Engineer: The target is a Cdc6 C-terminal domain-containing protein, with this sequence: MDAIKLKRYVIMELIEKKAGDMQNPKVAVPHSEIILNELRTLPIHSKLVLCACIRLFSKDSSAKVTPMNVFTEYKKLVAKYNVNWLSIGKVTEHIKELEMLGFLKCTYPRMGRHQIRYVLIPEPFEIPRYIEVLREDFGKV

The starting minibinder is: MTKEERVQAMMAELMSVGAEIRAVRRALRSGAGRDRRALERRLRRLRRRYKRVLWRLVQPENLN

Predicted structure:
């Protein structure tokens, strides 16, 4: 928990430094570039989890996405890339990390006595840029 | 047509459709109007196209 919080703090600090350096428009780098560089450094399983979320978003469905839905899709991807899949508990940890970094957002609506977690992509127009980064790793295997 | 050419075409389409979606959203926010229903229909069509192209792009054969 503290390591994830520190990582998010570092990313936010880097974004602030980059915004302060944007006095020359020709060399201006959007804060999203810093976030994309952080995506490049994540473990392959975090990238596969994000890819699973993107695939679920891209299906023509208004259904809400749960961590179980993400896990099921993640297993399909892992099988295609010939790596061993993680437990749902570990996948849930990756979802939390991706939320802390800003790639995902979770909501917790009440459904009677049950609290259900839904997973969203807060910046859907950034998805093509995420895919560029993800393809860098998936093509190397 | 090569795989990289197909991927680049899909990326370009996503950028173009995304830009059009943002333009329609701006028009809806700024307008009171006689065109609101047409813009809402156009927005729904554009969102469906965005998701369709995205689904093609994220198939495993295109991620490699």

Analyst: All the structures here, and every verdict on whether an edit strengthens, weakens or preserves binding, are computed rather than measured.

Engineer: The first candidate is Tyr50Asn, in the binder's second helix. The tyrosine rests against target Phe125 and hydrogen-bonds to the backbone of target Pro124. What happens?

Analyst: The edit is expected to hurt badly, and no reliable binding pose emerges. Asparagine can form hydrogen bonds, but it is probably too short to reach that backbone, and it has no ring to lay against the phenylalanine.

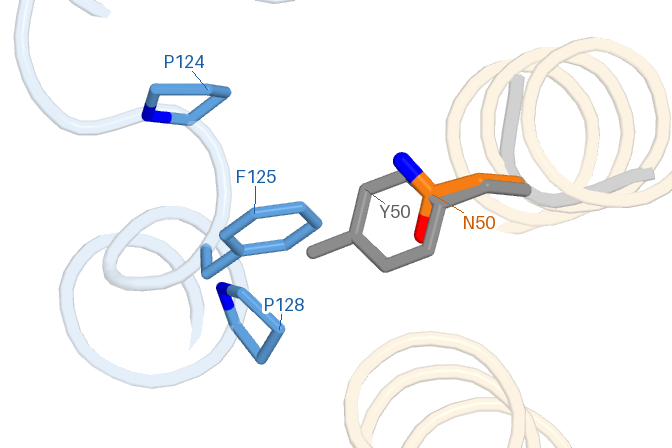
Tyr50Asn near target Pro124, Phe125 and Pro128, with the old side chain gray, the new one orange and target residues blue. Dashes in these pictures mark polar contacts in a single prediction; only those that persist from model to model count as bonds in the text.

Engineer: What about Tyr50Glu/Leu63Tyr? Besides Tyr50, this replaces a leucine in the binder's tail that grazes target Cys51, Tyr81, Arg135 and their neighbors.

Analyst: The calculation strongly disfavors it, and the binder's placement becomes uncertain. A carboxylate would suit neither a phenyl ring nor a backbone carbonyl, though the tail edit may contribute too.

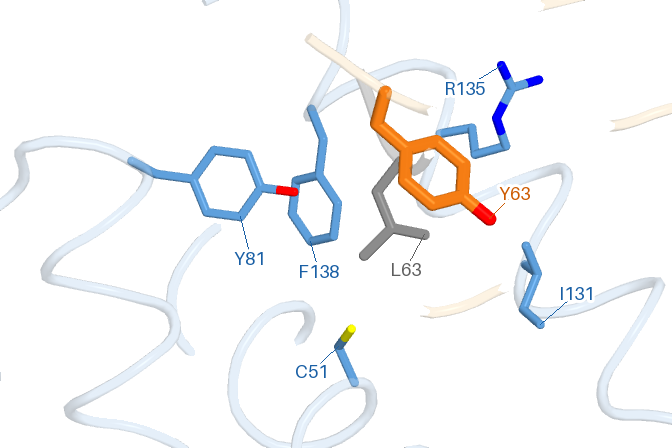
Leu63Tyr with target Cys51, Tyr81, Ile131, Arg135 and Phe138.

Engineer: Glu4Met/Tyr50Thr changes that tyrosine along with a first-helix glutamate, which forms a salt bridge with target Arg135.

Analyst: This pair is expected to hurt severely, with no dependable pose. Methionine cannot form the salt bridge, and threonine lacks tyrosine's reach. Either loss could matter.

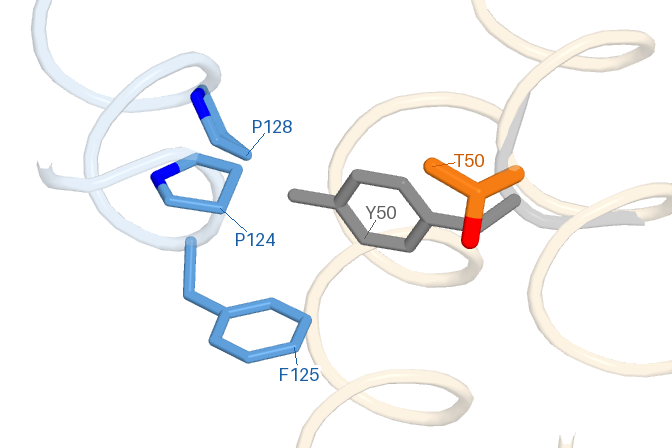
Tyr50Thr beside target Pro124, Phe125 and Pro128.

Engineer: And Lys51Met/Leu54Pro/Asn64Ala? In the second helix, Lys51 leans on target Phe57, while Leu54 nestles among target Ile54, Phe57, Ser58 and Ile127. The terminal Asn64 skims target Tyr81 and Phe138, among others.

Analyst: It is heavily disfavored, and the model cannot place it with confidence. I suspect the proline, which could both disrupt the helix and remove hydrophobic packing, but its effect isn't isolated.

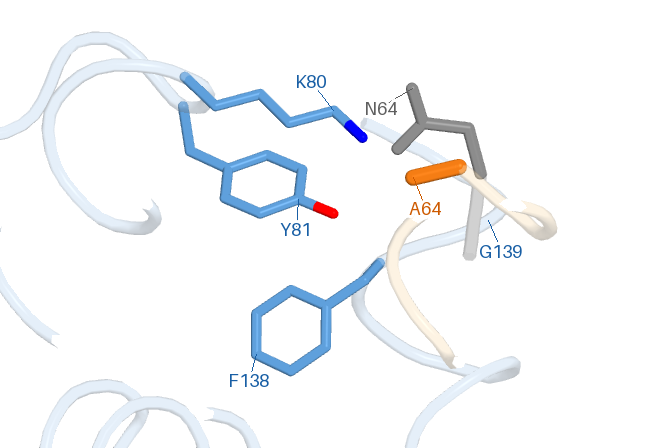
Asn64Ala near target Lys80, Tyr81, Phe138 and Gly139.

Engineer: Next is Val58Gln/Asn62Gln. Val58, late in the second helix, contacts target Arg55 and Ile131, and its backbone hydrogen-bonds to that arginine. In the tail, Asn62's backbone bonds to target Arg135.

Analyst: The calculation comes out far against it, leaving the pose unresolved. Glutamine may be too long and polar for the valine's spot, and either edit could displace a bonded stretch of backbone.

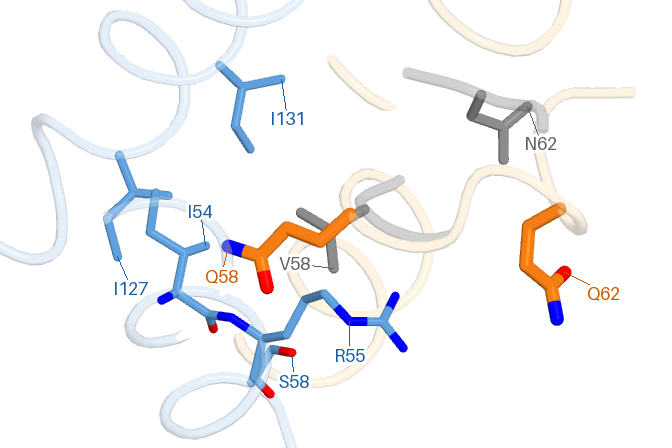
Val58Gln/Asn62Gln with target Ile54, Arg55, Ser58, Ile127 and Ile131.

Engineer: How does Met15Arg/Arg25Gln fare? Both lie in the first helix. Met15 has no consistent target contact, and Arg25 only brushes target Phe125.

Analyst: It is expected to help, and becomes the current lead. Gln25 still brushes Phe125, while Arg15 makes light contact with target Glu132. Attraction between those opposite charges is a plausible reason, although the edits aren't tested separately.

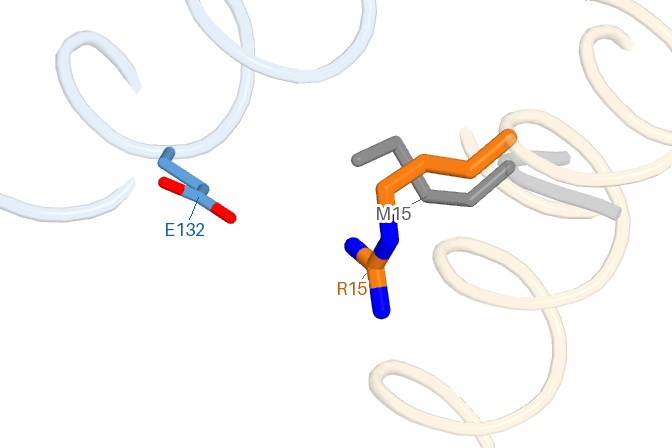
Met15Arg and target Glu132.

Engineer: On that lead, take Met11Leu. This first-helix methionine lies against target Pro128, Ile131 and Glu132.

Analyst: The edit is disfavored, so the current lead stays. Leucine keeps Pro128 and Glu132 but loses Ile131, perhaps because its branched side chain reaches less far.

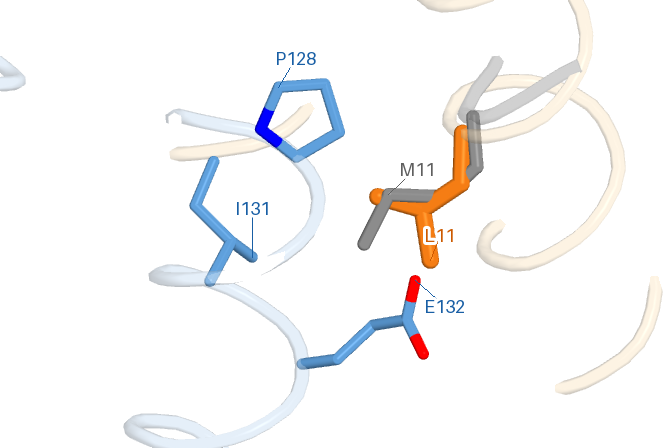
Met11Leu facing target Pro128, Ile131 and Glu132.

Engineer: What of Lys3Ile/Leu54Ala/Val58Ile? Lys3, near the binder's start, grazes target Arg135. Leu54 fills the patch around target Phe57 and Ile127, and Val58 meets target Arg55 and Ile131.

Analyst: Together they are expected to hurt a great deal, and no trustworthy pose appears. Alanine suits a helix but would leave much of the leucine's space empty. Isoleucine might also crowd position 58, so the cause stays open.

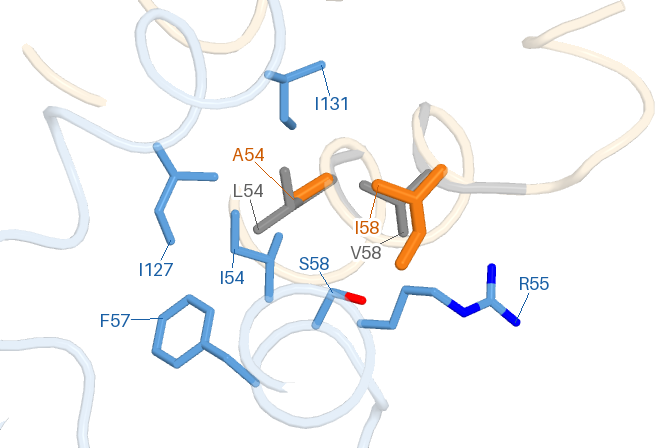
Leu54Ala and Val58Ile among target Ile54, Arg55, Phe57, Ser58, Ile127 and Ile131.

Engineer: Then Trp55Glu/Asn62Glu/Leu63Gln. Trp55, on the second helix, covers target Ser58 and Lys59. Asn62 has its backbone bond to target Arg135, and Leu63 lightly touches the surface nearby.

Analyst: This candidate is strongly disfavored. The binder shifts, Glu55 hardly meets Ser58 and Lys59, and neither new tail residue holds a contact. Binder Pro60 also leaves target Lys80. Charges that look complementary to the target's lysine and arginine apparently cannot replace the lost packing and hydrogen bond.

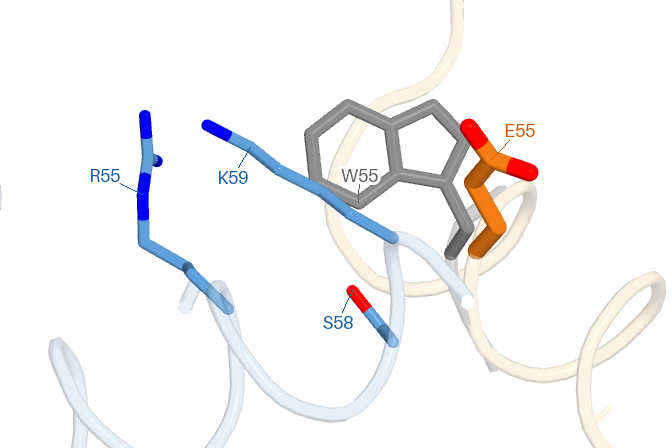
Trp55Glu beside target Arg55, Ser58 and Lys59.

Engineer: Consider Met10Tyr/Met11Leu/Arg47Gln. Met11 contacts target Pro128, Ile131 and Glu132. Neither Met10 in the first helix nor Arg47 in the second touches the target steadily.

Analyst: The calculation favors this one, and all three edits enter the current lead. Leu11 again lacks Ile131, Tyr10 and Gln47 make no steady contact, and binder Lys51 gains target Ser61. Since Met11Leu alone is disfavored, the benefit presumably comes from the other edits or the combination. The contacts don't show how.

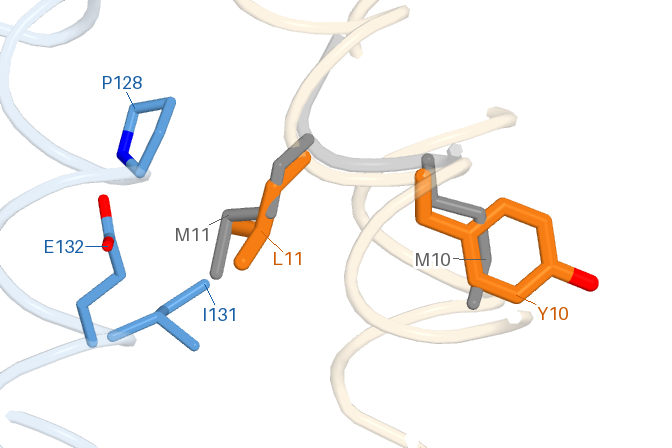
Met10Tyr and Met11Leu, shown with target Pro128, Ile131 and Glu132.

Engineer: What about Val7Ile/Lys51Leu? Val7, in the first helix, rests on target Arg135. Lys51 now lies against target Phe57 and Ser61 and hydrogen-bonds to Phe57's backbone.

Analyst: A large drop in binding is expected, and the pose is uncertain. Leucine has no amino group to donate that hydrogen bond, and extra bulk at position 7 may fit poorly. I can't separate the two.

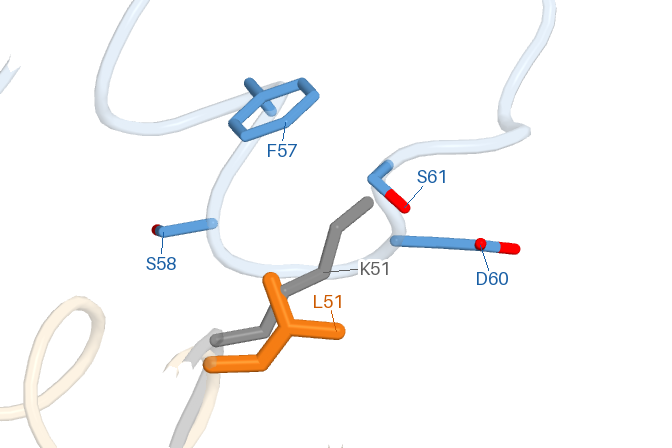
Lys51Leu near target Phe57, Ser58, Asp60 and Ser61.

Engineer: Now Arg15Lys/Leu54Glu/Leu63Glu. In the current lead, Arg15 forms a salt bridge with target Glu132. Leu54 occupies its patch by target Ile54, Phe57 and Ile127, and Leu63 remains a glancing contact.

Analyst: They are disfavored by a wide margin, without a credible pose. Lysine preserves the positive charge, whereas Glu54 would bury a charge among hydrophobic side chains. That seems the likeliest cause, and it fits the results of the proline and alanine candidates.

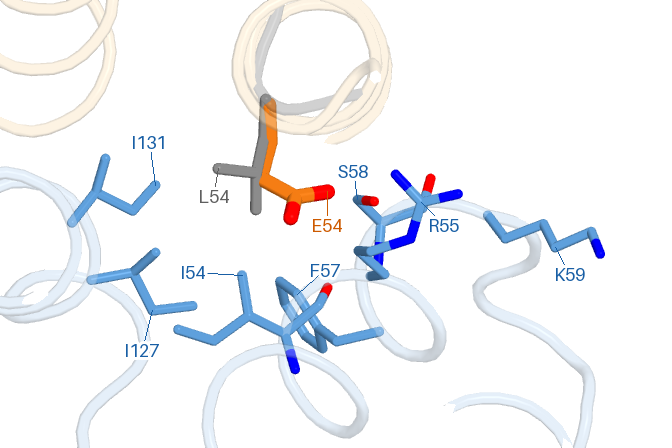
Leu54Glu surrounded by target Ile54, Arg55, Phe57, Ser58, Ile127 and Ile131.

Engineer: And Tyr50Asp/Gln59Leu/Leu63Tyr? Tyr50 still engages target Pro124 and Phe125. In the tail, Gln59 skims target Arg55, and Leu63 skims the area around target Tyr81 and Phe138.

Analyst: This too is expected to hurt greatly, and the model finds no convincing placement. Short, charged aspartate probably performs neither of tyrosine's jobs. The tail edits can't be judged separately.

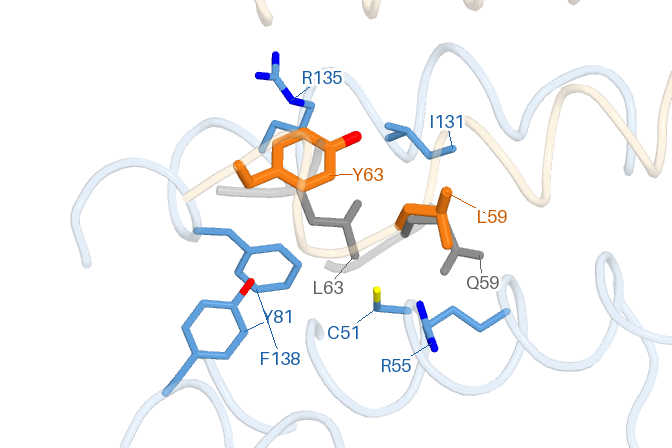
Gln59Leu and Leu63Tyr with target Cys51, Arg55, Tyr81, Ile131, Arg135 and Phe138.

Engineer: Take Val7Tyr/Leu14Met/Asn64Arg. In the first helix, Val7 contacts target Arg135 and Leu14 contacts target Pro128. Asn64 only grazes the target around Tyr81.

Analyst: The calculation sharply disfavors it. Yet Tyr7 keeps Arg135 and adds target Ile131, Met14 keeps Pro128, and Arg64 settles against Tyr81 while its backbone bonds to Arg135. These contacts don't explain the result, so touching more of the target is no guarantee of better predicted binding.

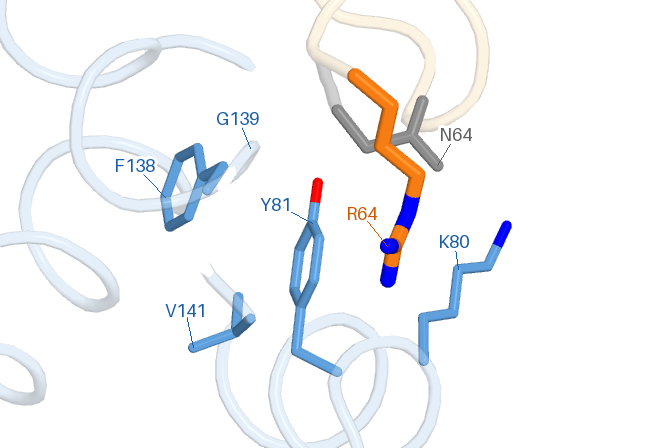
Asn64Arg near target Lys80, Tyr81, Phe138, Gly139 and Val141.

Engineer: How about Tyr50Met/Leu63Pro? That replaces the ring at target Pro124 and Phe125, plus the tail leucine loosely touching target Cys51 and its surroundings.

Analyst: It is expected to hurt substantially, and no firm pose results. Methionine is hydrophobic but has neither ring nor hydroxyl, which suggests hydrophobicity alone is insufficient here. The proline could also be bending the tail unhelpfully.

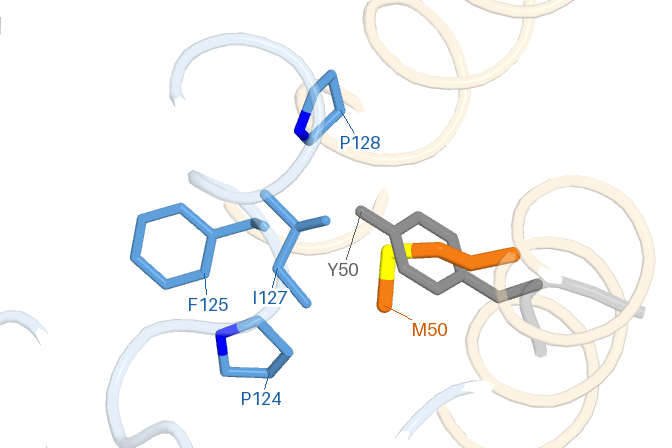
Tyr50Met beside target Pro124, Phe125, Ile127 and Pro128.

Engineer: What does Leu43Ala do? This second-helix leucine has no lasting contact with the target.

Analyst: It is favored, and joins the current lead. Alanine makes no steady contact either, so the interface offers no direct explanation. It might subtly change how the binder's own helices sit together.

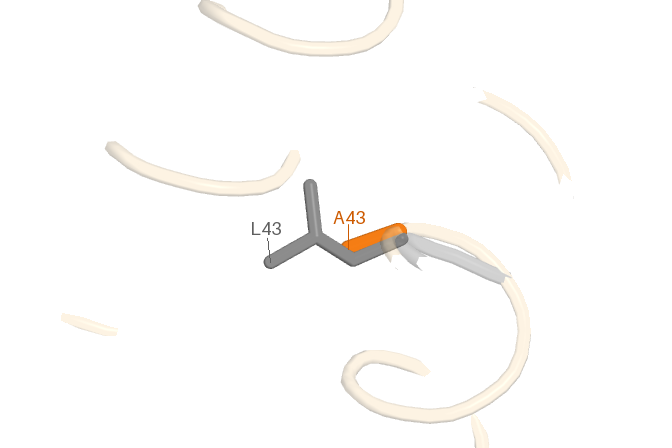
Leu43Ala, with no target residue close enough to be drawn.

Engineer: And Asn62Leu, at the tail residue whose backbone bonds to target Arg135?

Analyst: That is expected to hurt, so it isn't kept. The pose shifts and the bond disappears. Leu62 merely brushes target Cys51, Ile54, Leu77 and Tyr81, while binder Leu11 gains target Ile131. Asparagine may support a tail shape that presents the backbone to Arg135, which would also fit the glutamine and glutamate candidates.

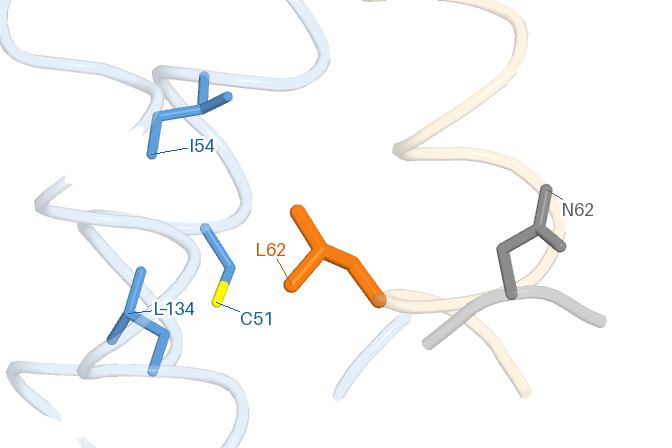
Asn62Leu with target Cys51, Ile54 and Leu134.

Engineer: Which design comes out best overall?

Analyst: The one carrying Met10Tyr/Met11Leu/Met15Arg/Arg25Gln/Leu43Ala/Arg47Gln. The calculation favors it greatly over the start and models its interface confidently. Its sequence is: MTKEERVQAYLAELRSVGAEIRAVQRALRSGAGRDRRALERRARRLQRRYKRVLWRLVQPENLN

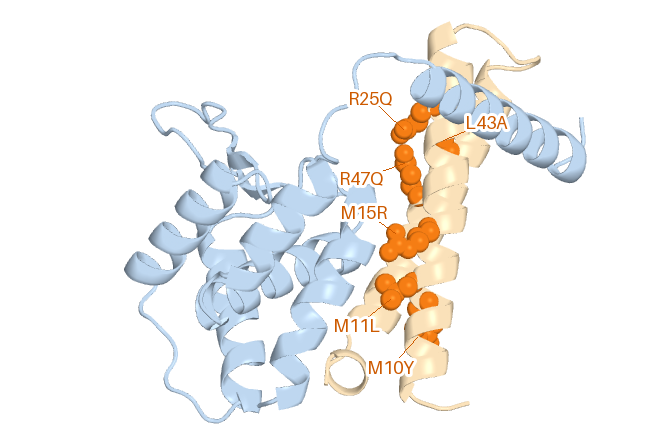
The final complex, with the target pale blue, the binder pale orange and side chains that differ from the start as orange spheres.

Engineer: So what does this target want from a binder?

Analyst: The predictions favor preserving the second helix's binding face. That means tyrosine at 50, with its ring against target Phe57 and Phe125 and a hydrogen bond to Pro124's backbone, and leucine at 54 in the hydrophobic patch of target Ile54, Phe57 and Ile127. Around them, they favor long Lys51, broad Trp55 and compact Val58, though these were only changed alongside other residues. In the tail, they favor Asn62 with its backbone bond to target Arg135.

On the first helix, the preferred design has hydrophobic residues at 11 and 14 against target Pro128, and Val7 against target Arg135. It also pairs charges, with Glu4 meeting target Arg135 and Arg15 meeting target Glu132.

The predictions argue against losing the tyrosine at 50, putting a small, charged or helix-breaking residue at 54, or replacing Asn62 with leucine. The favored candidates leave those residues intact and mostly change positions with little or no target contact.